# Editing a nanobody against a RelE/ParE family toxin

The target was a type II toxin-antitoxin system RelE/ParE family toxin from Cytophagales, possibly one domain of it.

Target sequence: MTDIYFSQEAEQQLEEIVNYLSENWSEQVKINFLALLADKLQLIVQMPEMYRRSEKREGLRECVLNRQTVLYYKTTPDSIEVVALLSARRGPDE

Starting nanobody, numbered sequentially along the chain: QVQLQESGGGLVQAGGSLRLSCAASGTDLKIDAVGWYRQAPGKERELVAGIRPGVVKRYADSVKGRFTISRDNAKNTVYLQMNSLKPEDTAVYYCAVGVYGVTFRESDFDYWGQGTQVTVSS

Computed backbone of the complex, before any changes:
Amino acid sequence: MTDIYFSQEAEQQLEEIVNYLSENWSEQVKINFLALLADKLQLIVQMPEMYRRSEKREGLRECVLNRQTVLYYKTTPDSIEVVALLSARRGPDE
Amino acid sequence: QVQLQESGGGLVQAGGSLRLSCAASGTDLKIDAVGWYRQAPGKERELVAGIRPGVVKRYADSVKGRFTISRDNAKNTVYLQMNSLKPEDTAVYYCAVGVYGVTFRESDFDYWGQGTQVTVSS
């Protein structure tokens, strides 16, 4: 399977989310988010077309990580690019 | 405390292969940033390959297509498979871990191995 990488924008967005969770909630909330992200990305690498095409962002697929965060990605024959990681910047849902 | 155990370095002929291993305890490498760095004599330390949460990988241009980073979650171990080795790959190779890290900036790596020598003869 082709490697997965983040765009510069997605890398910045991930860092912002992680910092927000650590600063405003707890280290455990940050850890839980990273574990969730890792699991979802592994699924995307294994089955790049498993998540639906986005209605809002043409040419992208969207993976809902949790109630606050959606991951947008695209596939090419050679790679998978995470284009954006968009969040409401609030704590995790109960 | 995070503990790192590197292995797999050595002497190899040009064109040969080696596999470096970095086994960790005290952290879950699946959710950490893990980097392989190398430093040749008189040179600055450079990132060779990295893997971070969600199997996101990055390679130095000089090793793309020849080196592969991978992670075995069951063994909590990260590997660097080095194929088609060149004399220019001669260096001390370091495993580095950023606990829950999301970047490959060298300053964001919290724990470093002692290094393993890789020597590629012509």
């Amino acid at each position: 399977m082709t490697d997965i990488y983040f765009s510069q924008e997605a890398e910045q967005q991930l860092e912002e989310i992680v910092n927000y969770l650590s600063e405003n909630w707890s280290e455990q909330v940050k850890i839980n988010f990273l574990a969730l992200l890792a699991d979802k990305l592994q699924l995307i690498v294994q089955m790049p077309e498993m998540y639906r095409r986005s209605e809002k962002r043409e040419g992208l697929r969207e993976c809902v990580l949790n109630r606050q965060t959606v991951l947008y990605y695209k596939t090419t024959p050679d790679s998978i690019e995470v284009v954006a990681l968009l969040s409401a910047r609030r704590g995790p849902d109960e | 405390q995070v503990q790192l155990q590197e292995s797999g370095g050595g002497l190899v002929q040009a064109g040969g292969s080696l596999r470096l291993s970095c086994a960790a305890s005290g952290t879950d490498l699946k959710i950490d940033a893990v980097g392989w760095y190398r430093q040749a004599p008189g040179k600055e330390r450079e990132l060779v390959a990295g893997i971070r949460p969600g199997v996101v990988k990055r390679y130095a241009d000089s090793v793309k297509g020849r080196f592969t980073i991978s992670r075995d979650n069951a063994k909590n171990t990260v590997y660097l498979q080095m194929n088609s080795l060149k004399p220019e790959d001669t260096a001390v190779y370091y495993c580095a871990v950023g606990v829950y890290g999301v970047t490959f900036r060298e300053s964001d790596f919290d724990y470093w191995g002692q290094g393993t020598q890789v020597t590629v003869s012509s």

All structures and outcomes here came from computer prediction, and none was measured in an assay.

## Trial 1: V56D

V56D, in CDR2, was predicted to bind worse than the starting design, which stayed the incumbent. The binder's Val56 had rested against Tyr5 and Phe6 on a target strand, and with aspartate the complex could not be modelled reliably. A charged carboxylate is costly to strip of water, so it probably suited this aromatic surface poorly.

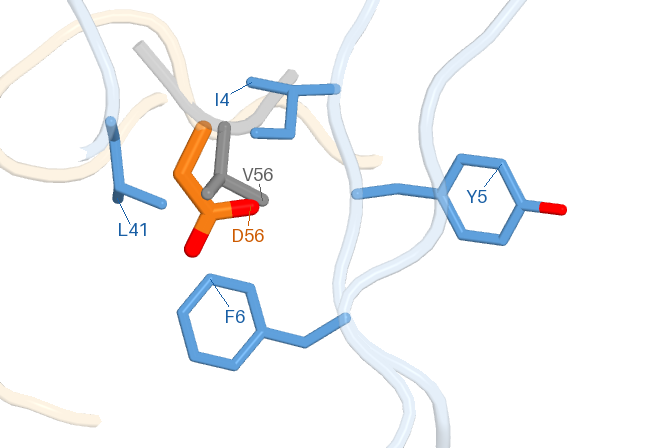
V56D near target Ile4, Tyr5, Phe6 and Leu41, with the old side chain gray, the new one orange and target residues blue. In every panel, a dashed line is a polar contact in that particular model; the discussion ignores those that don't recur across predictions.

## Trial 2: V55I

V55I left predicted affinity about the same and was not kept. In CDR2, Val55 had leaned on the target's helical Val45, while isoleucine reached target Ile4 as well. There was evidently room for another carbon, but the added contact brought no clear benefit.

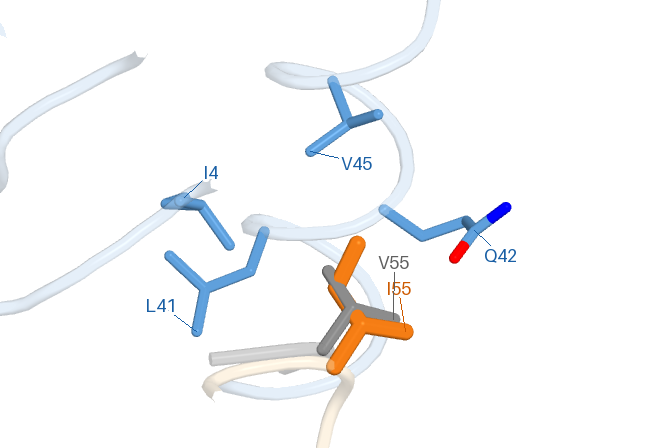
V55I with target Ile4, Leu41, Gln42 and Val45.

## Trial 3: Y100W

Y100W was predicted to be damaging. Tyr100, in CDR3, had lain against Ile31 of a target helix, whereas the tryptophan variant had no dependable placement. The larger double ring may have been hard to accommodate there.

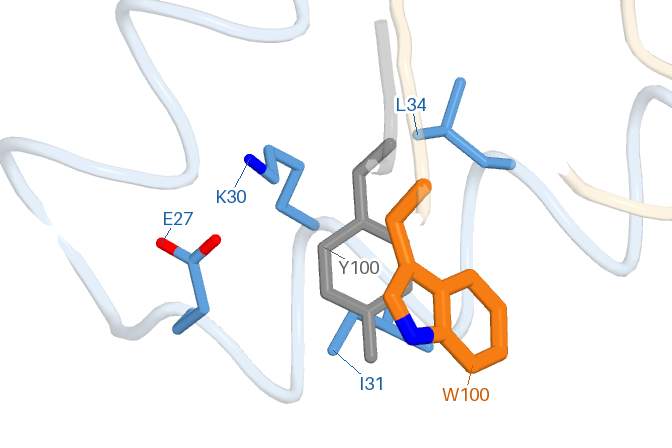
Y100W with target Glu27, Lys30, Ile31 and Leu34.

## Trial 4: V56F

Predicted affinity was lower with V56F. Valine's fit against target Tyr5 and Phe6 gave way to an uncertain binding arrangement. Since phenylalanine is hydrophobic too, this loss and the one with aspartate suggested that size and shape mattered along with polarity.

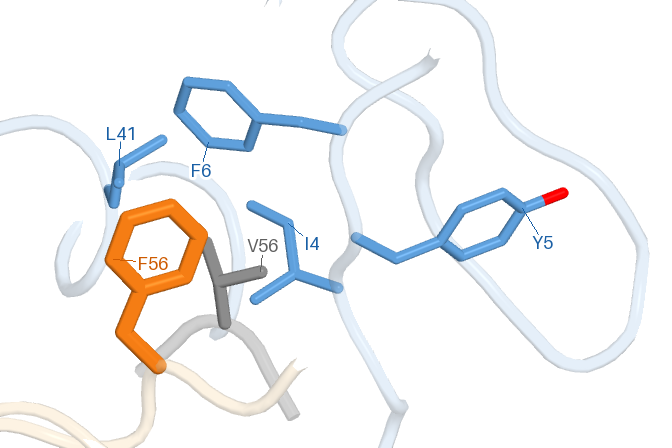
V56F with target Ile4, Tyr5, Phe6 and Leu41.

## Trial 5: I31D

I31D, in CDR1, gave a predicted loss. The binder's Ile31 had covered Ala35 on a target helix, and the variant could not be positioned with confidence. Alanine's methyl group offers a carboxylate nothing to pair with, which may explain the result.

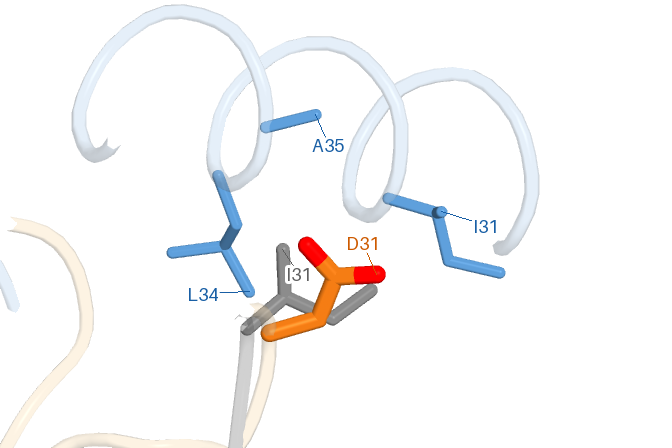
I31D, laid onto the earlier design's pose, with target Ile31, Leu34 and Ala35.

## Trial 6: I31L

I31L was predicted to bind better and became the incumbent. The binder's new leucine sat on target Ala35 just as isoleucine had, so the contacts did not explain the gain. Moving the branch point outward may have let an equally hydrophobic side chain settle more comfortably.

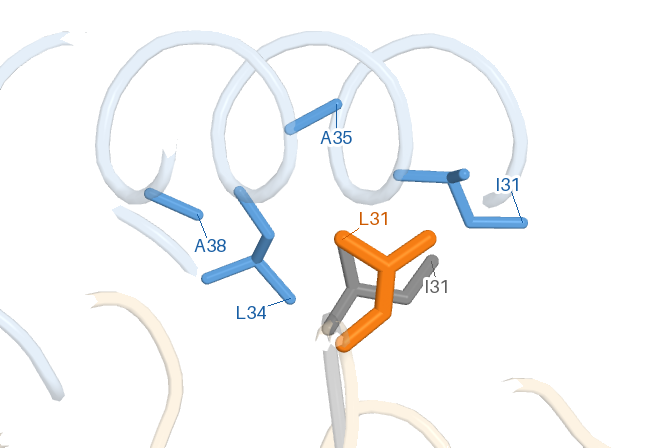
I31L with target Ile31, Leu34, Ala35 and Ala38.

## Trial 7: R105S

R105S was predicted to bind far worse than the I31L incumbent. Arg105, in CDR3, had formed a salt bridge with the target's helical Glu15. Serine is short and uncharged, and the variant lacked a reliable pose, suggesting that arginine helped anchor the loop.

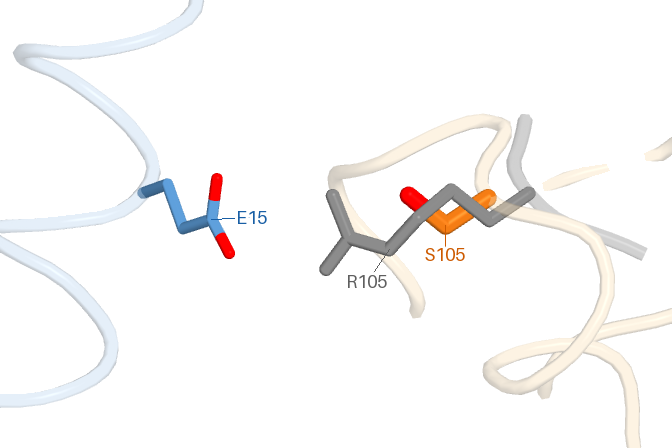
R105S with target Glu15.

## Trial 8: Y100K

Y100K brought a large predicted loss. In the incumbent, Tyr100 had touched target Ile31 and made a backbone hydrogen bond to target Lys30. With lysine, no trustworthy complex emerged. Placing a positive charge near the target's own lysine and a hydrophobic residue was a plausible cause.

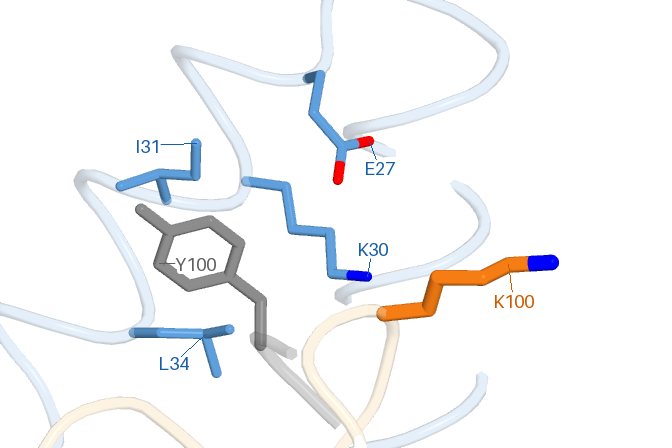
Y100K, laid onto the earlier design's pose, with target Glu27, Lys30, Ile31 and Leu34.

## Trial 9: T103A

T103A was predicted to be tolerated, with no real change, and the incumbent stood. Thr103 in CDR3 had pressed against target Glu15, which alanine only grazed. Meanwhile, binder Arg52 gained packing against target Glu11, and binder Val56 against target Tyr5 and Leu41. Either the threonine contributed little or these shifts made up for it.

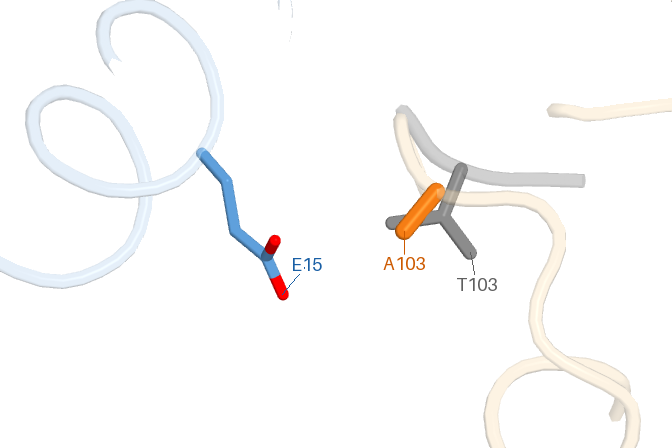
T103A with target Glu15.

## Trial 10: V55E

V55E made little difference to predicted affinity and was set aside. In this incumbent, Val55 had only brushed target Ile4, Gln42 and Val45. Glutamate kept a faint contact with Ile4, while the neighbouring binder Val56 lost its packing on that residue. Having accepted both isoleucine and a charge, position 55 appeared to lie at a forgiving edge of the interface.

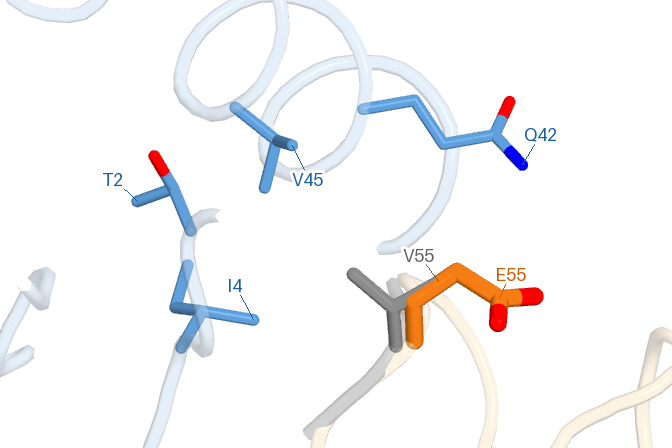
V55E with target Thr2, Ile4, Gln42 and Val45.

## Trial 11: R105K

R105K was inferior by the computed score. Lysine preserved the salt bridge to target Glu15, and binder Val56 even gained contact with target Tyr5, so the contacts alone did not account for the drop. Arginine's broad guanidinium group may engage a carboxylate better than lysine's amine does. The milder loss than with serine suggested that charge supplied part of what was needed.

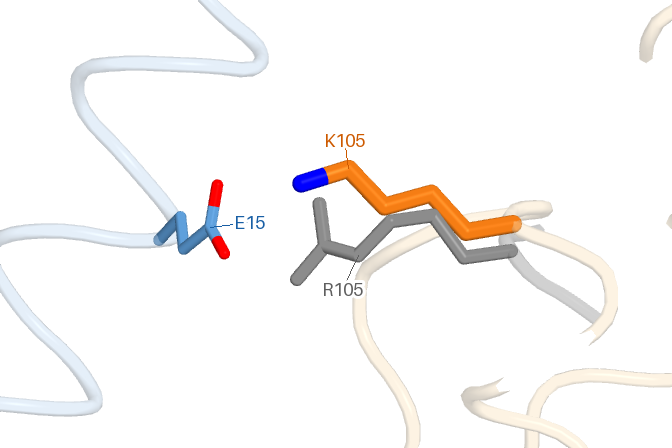
R105K with target Glu15.

## Trial 12: R52F

R52F produced a large predicted gain and joined I31L in the incumbent. Arg52, in CDR2, had made a salt bridge with target Glu11, and phenylalanine traded it for packing against target Phe6. Binder Val55 also gained contact with target Leu41, and binder Val56 with target Tyr5. Removing a long, charged side chain from beside a hydrophobic patch may have helped the whole loop seat itself.

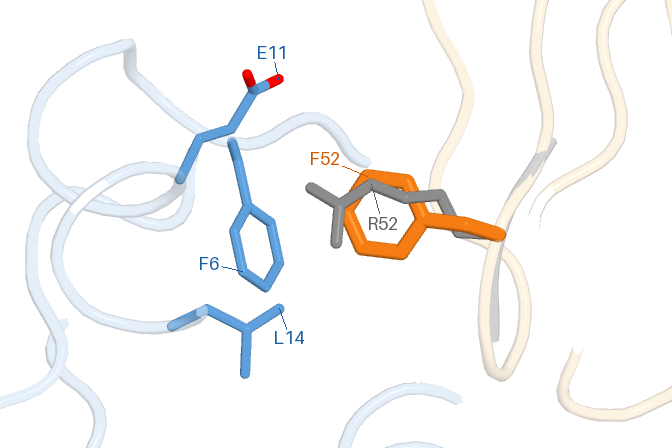
R52F with target Phe6, Glu11 and Leu14.

## Trial 13: P53L

P53L was predicted to be advantageous and was carried forward with I31L and R52F. Pro53, also in CDR2, had scarcely reached Leu34, Ala38 and Leu41 on the target helix. Leucine nestled against these and target Leu37. Elsewhere, binder Lys57 gained packing on target Asp3, while binder Val102 lost it on target Val18. The longer side chain probably filled hydrophobic space that proline had left open.

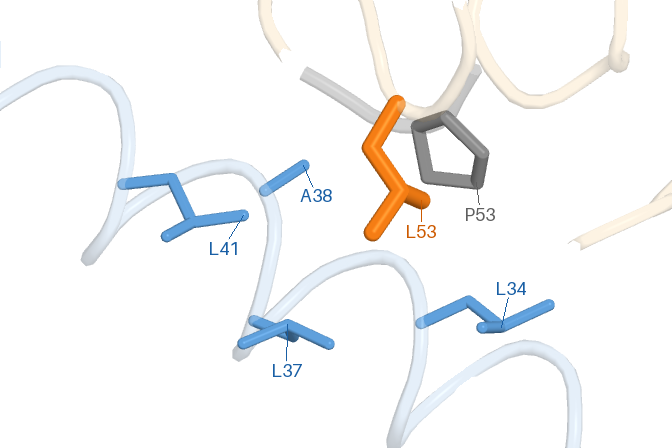
P53L with target Leu34, Leu37, Ala38 and Leu41.

## Trial 14: Y100N

With Y100N, predicted affinity was essentially unchanged, so tyrosine stayed. Asparagine maintained the contact with target Ile31 and made a backbone hydrogen bond to target Lys30. A close approach between two negative charges, binder Asp108 and target Glu15, also disappeared. An aromatic ring thus seemed dispensable at position 100, and the earlier losses more likely reflected tryptophan's bulk and lysine's charge.

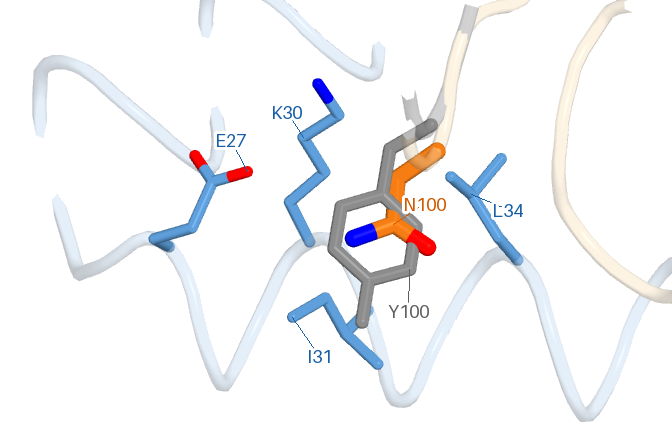
Y100N with target Glu27, Lys30, Ile31 and Leu34.

## Trial 15: R58Q

R58Q was predicted to bind about as well as the incumbent and was not adopted. Arg58 in CDR2 had formed a salt bridge with target Glu11, which glutamine hardly contacted. This pairing seemed to add little, perhaps because water competes well for such charges.

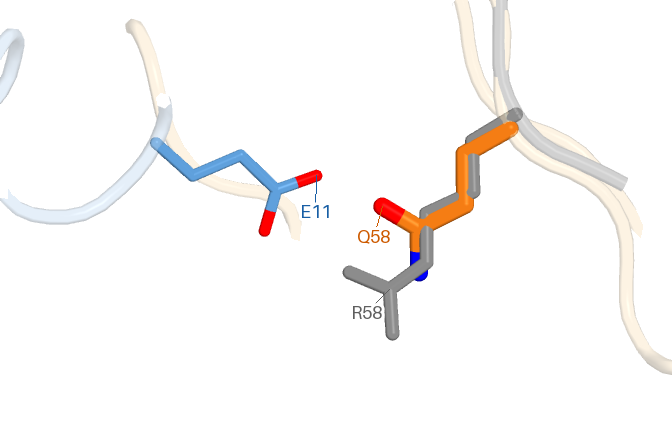
R58Q with target Glu11.

## Trial 16: V56L

V56L was far inferior by the computed score. Leucine retained valine's contacts with target Tyr5 and Phe6 and added target Ile4 and Leu41, so the loss was not a matter of missing contacts. Valine is compact and favors an extended backbone, and the adjacent binder Lys57 had hydrogen-bonded backbone to backbone with target Ile4 in the starting design. Leucine, like aspartate and phenylalanine, may have fitted that strand-like geometry less well.

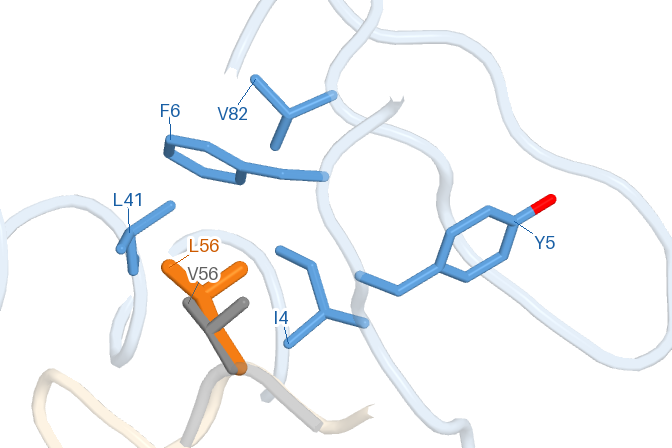
V56L with target Ile4, Tyr5, Phe6, Leu41 and Val82.

## Trial 17: F52I

F52I raised predicted affinity and became the incumbent. Phe52 had lain against target Phe6 and Leu14, whereas isoleucine made no consistent target contact. However, binder Leu53 now reached target Phe6, and binder Val102 gained target Val18 and Leu34. The smaller residue may have let these side chains close in. That also suggested that R52F had owed more to removing arginine than to adding a ring.

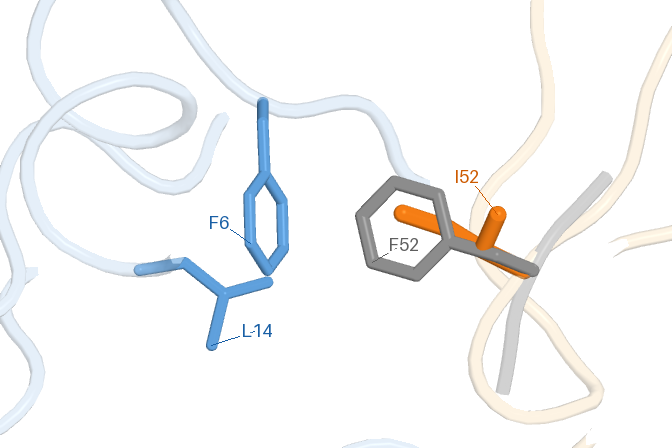
F52I with target Phe6 and Leu14.

## The overall best design

The best design carried I31L, R52I (by way of phenylalanine) and P53L. It was predicted to bind far better than the starting nanobody, with a confidently modelled interface.

Final sequence: QVQLQESGGGLVQAGGSLRLSCAASGTDLKLDAVGWYRQAPGKERELVAGIILGVVKRYADSVKGRFTISRDNAKNTVYLQMNSLKPEDTAVYYCAVGVYGVTFRESDFDYWGQGTQVTVSS

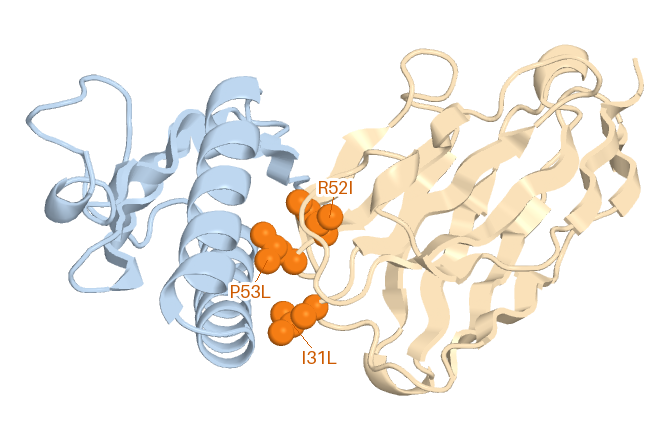
The whole final complex, with the target pale blue, the binder pale orange and side chains that differ from the start as orange spheres.

## What this target wants from a binder

The predictions favored aliphatic side chains fitted to the target's hydrophobic face. Binder Leu53 covered target Phe6, Leu34, Leu37, Ala38 and Leu41, while binder Leu31 sat on target Ala35. Position 52 did best with isoleucine, apparently by leaving room for other residues. Binder Val102 on target Leu14, Val18 and Leu34 also contributed contacts, as did binder Lys57 through its salt bridge to target Asp3 and backbone bond to target Ile4, though neither was edited.

The predictions also favored keeping binder Val56 against target Tyr5 and Phe6, and binder Arg105 paired with target Glu15. Binder position 100 accepted neutral tyrosine or asparagine, and positions 55, 58 and 103 tolerated the replacements tried.

On the binder, they argued against aspartate at 31, arginine at 52, aspartate or larger hydrophobic residues at 56, tryptophan or lysine at 100, and serine or even lysine at 105.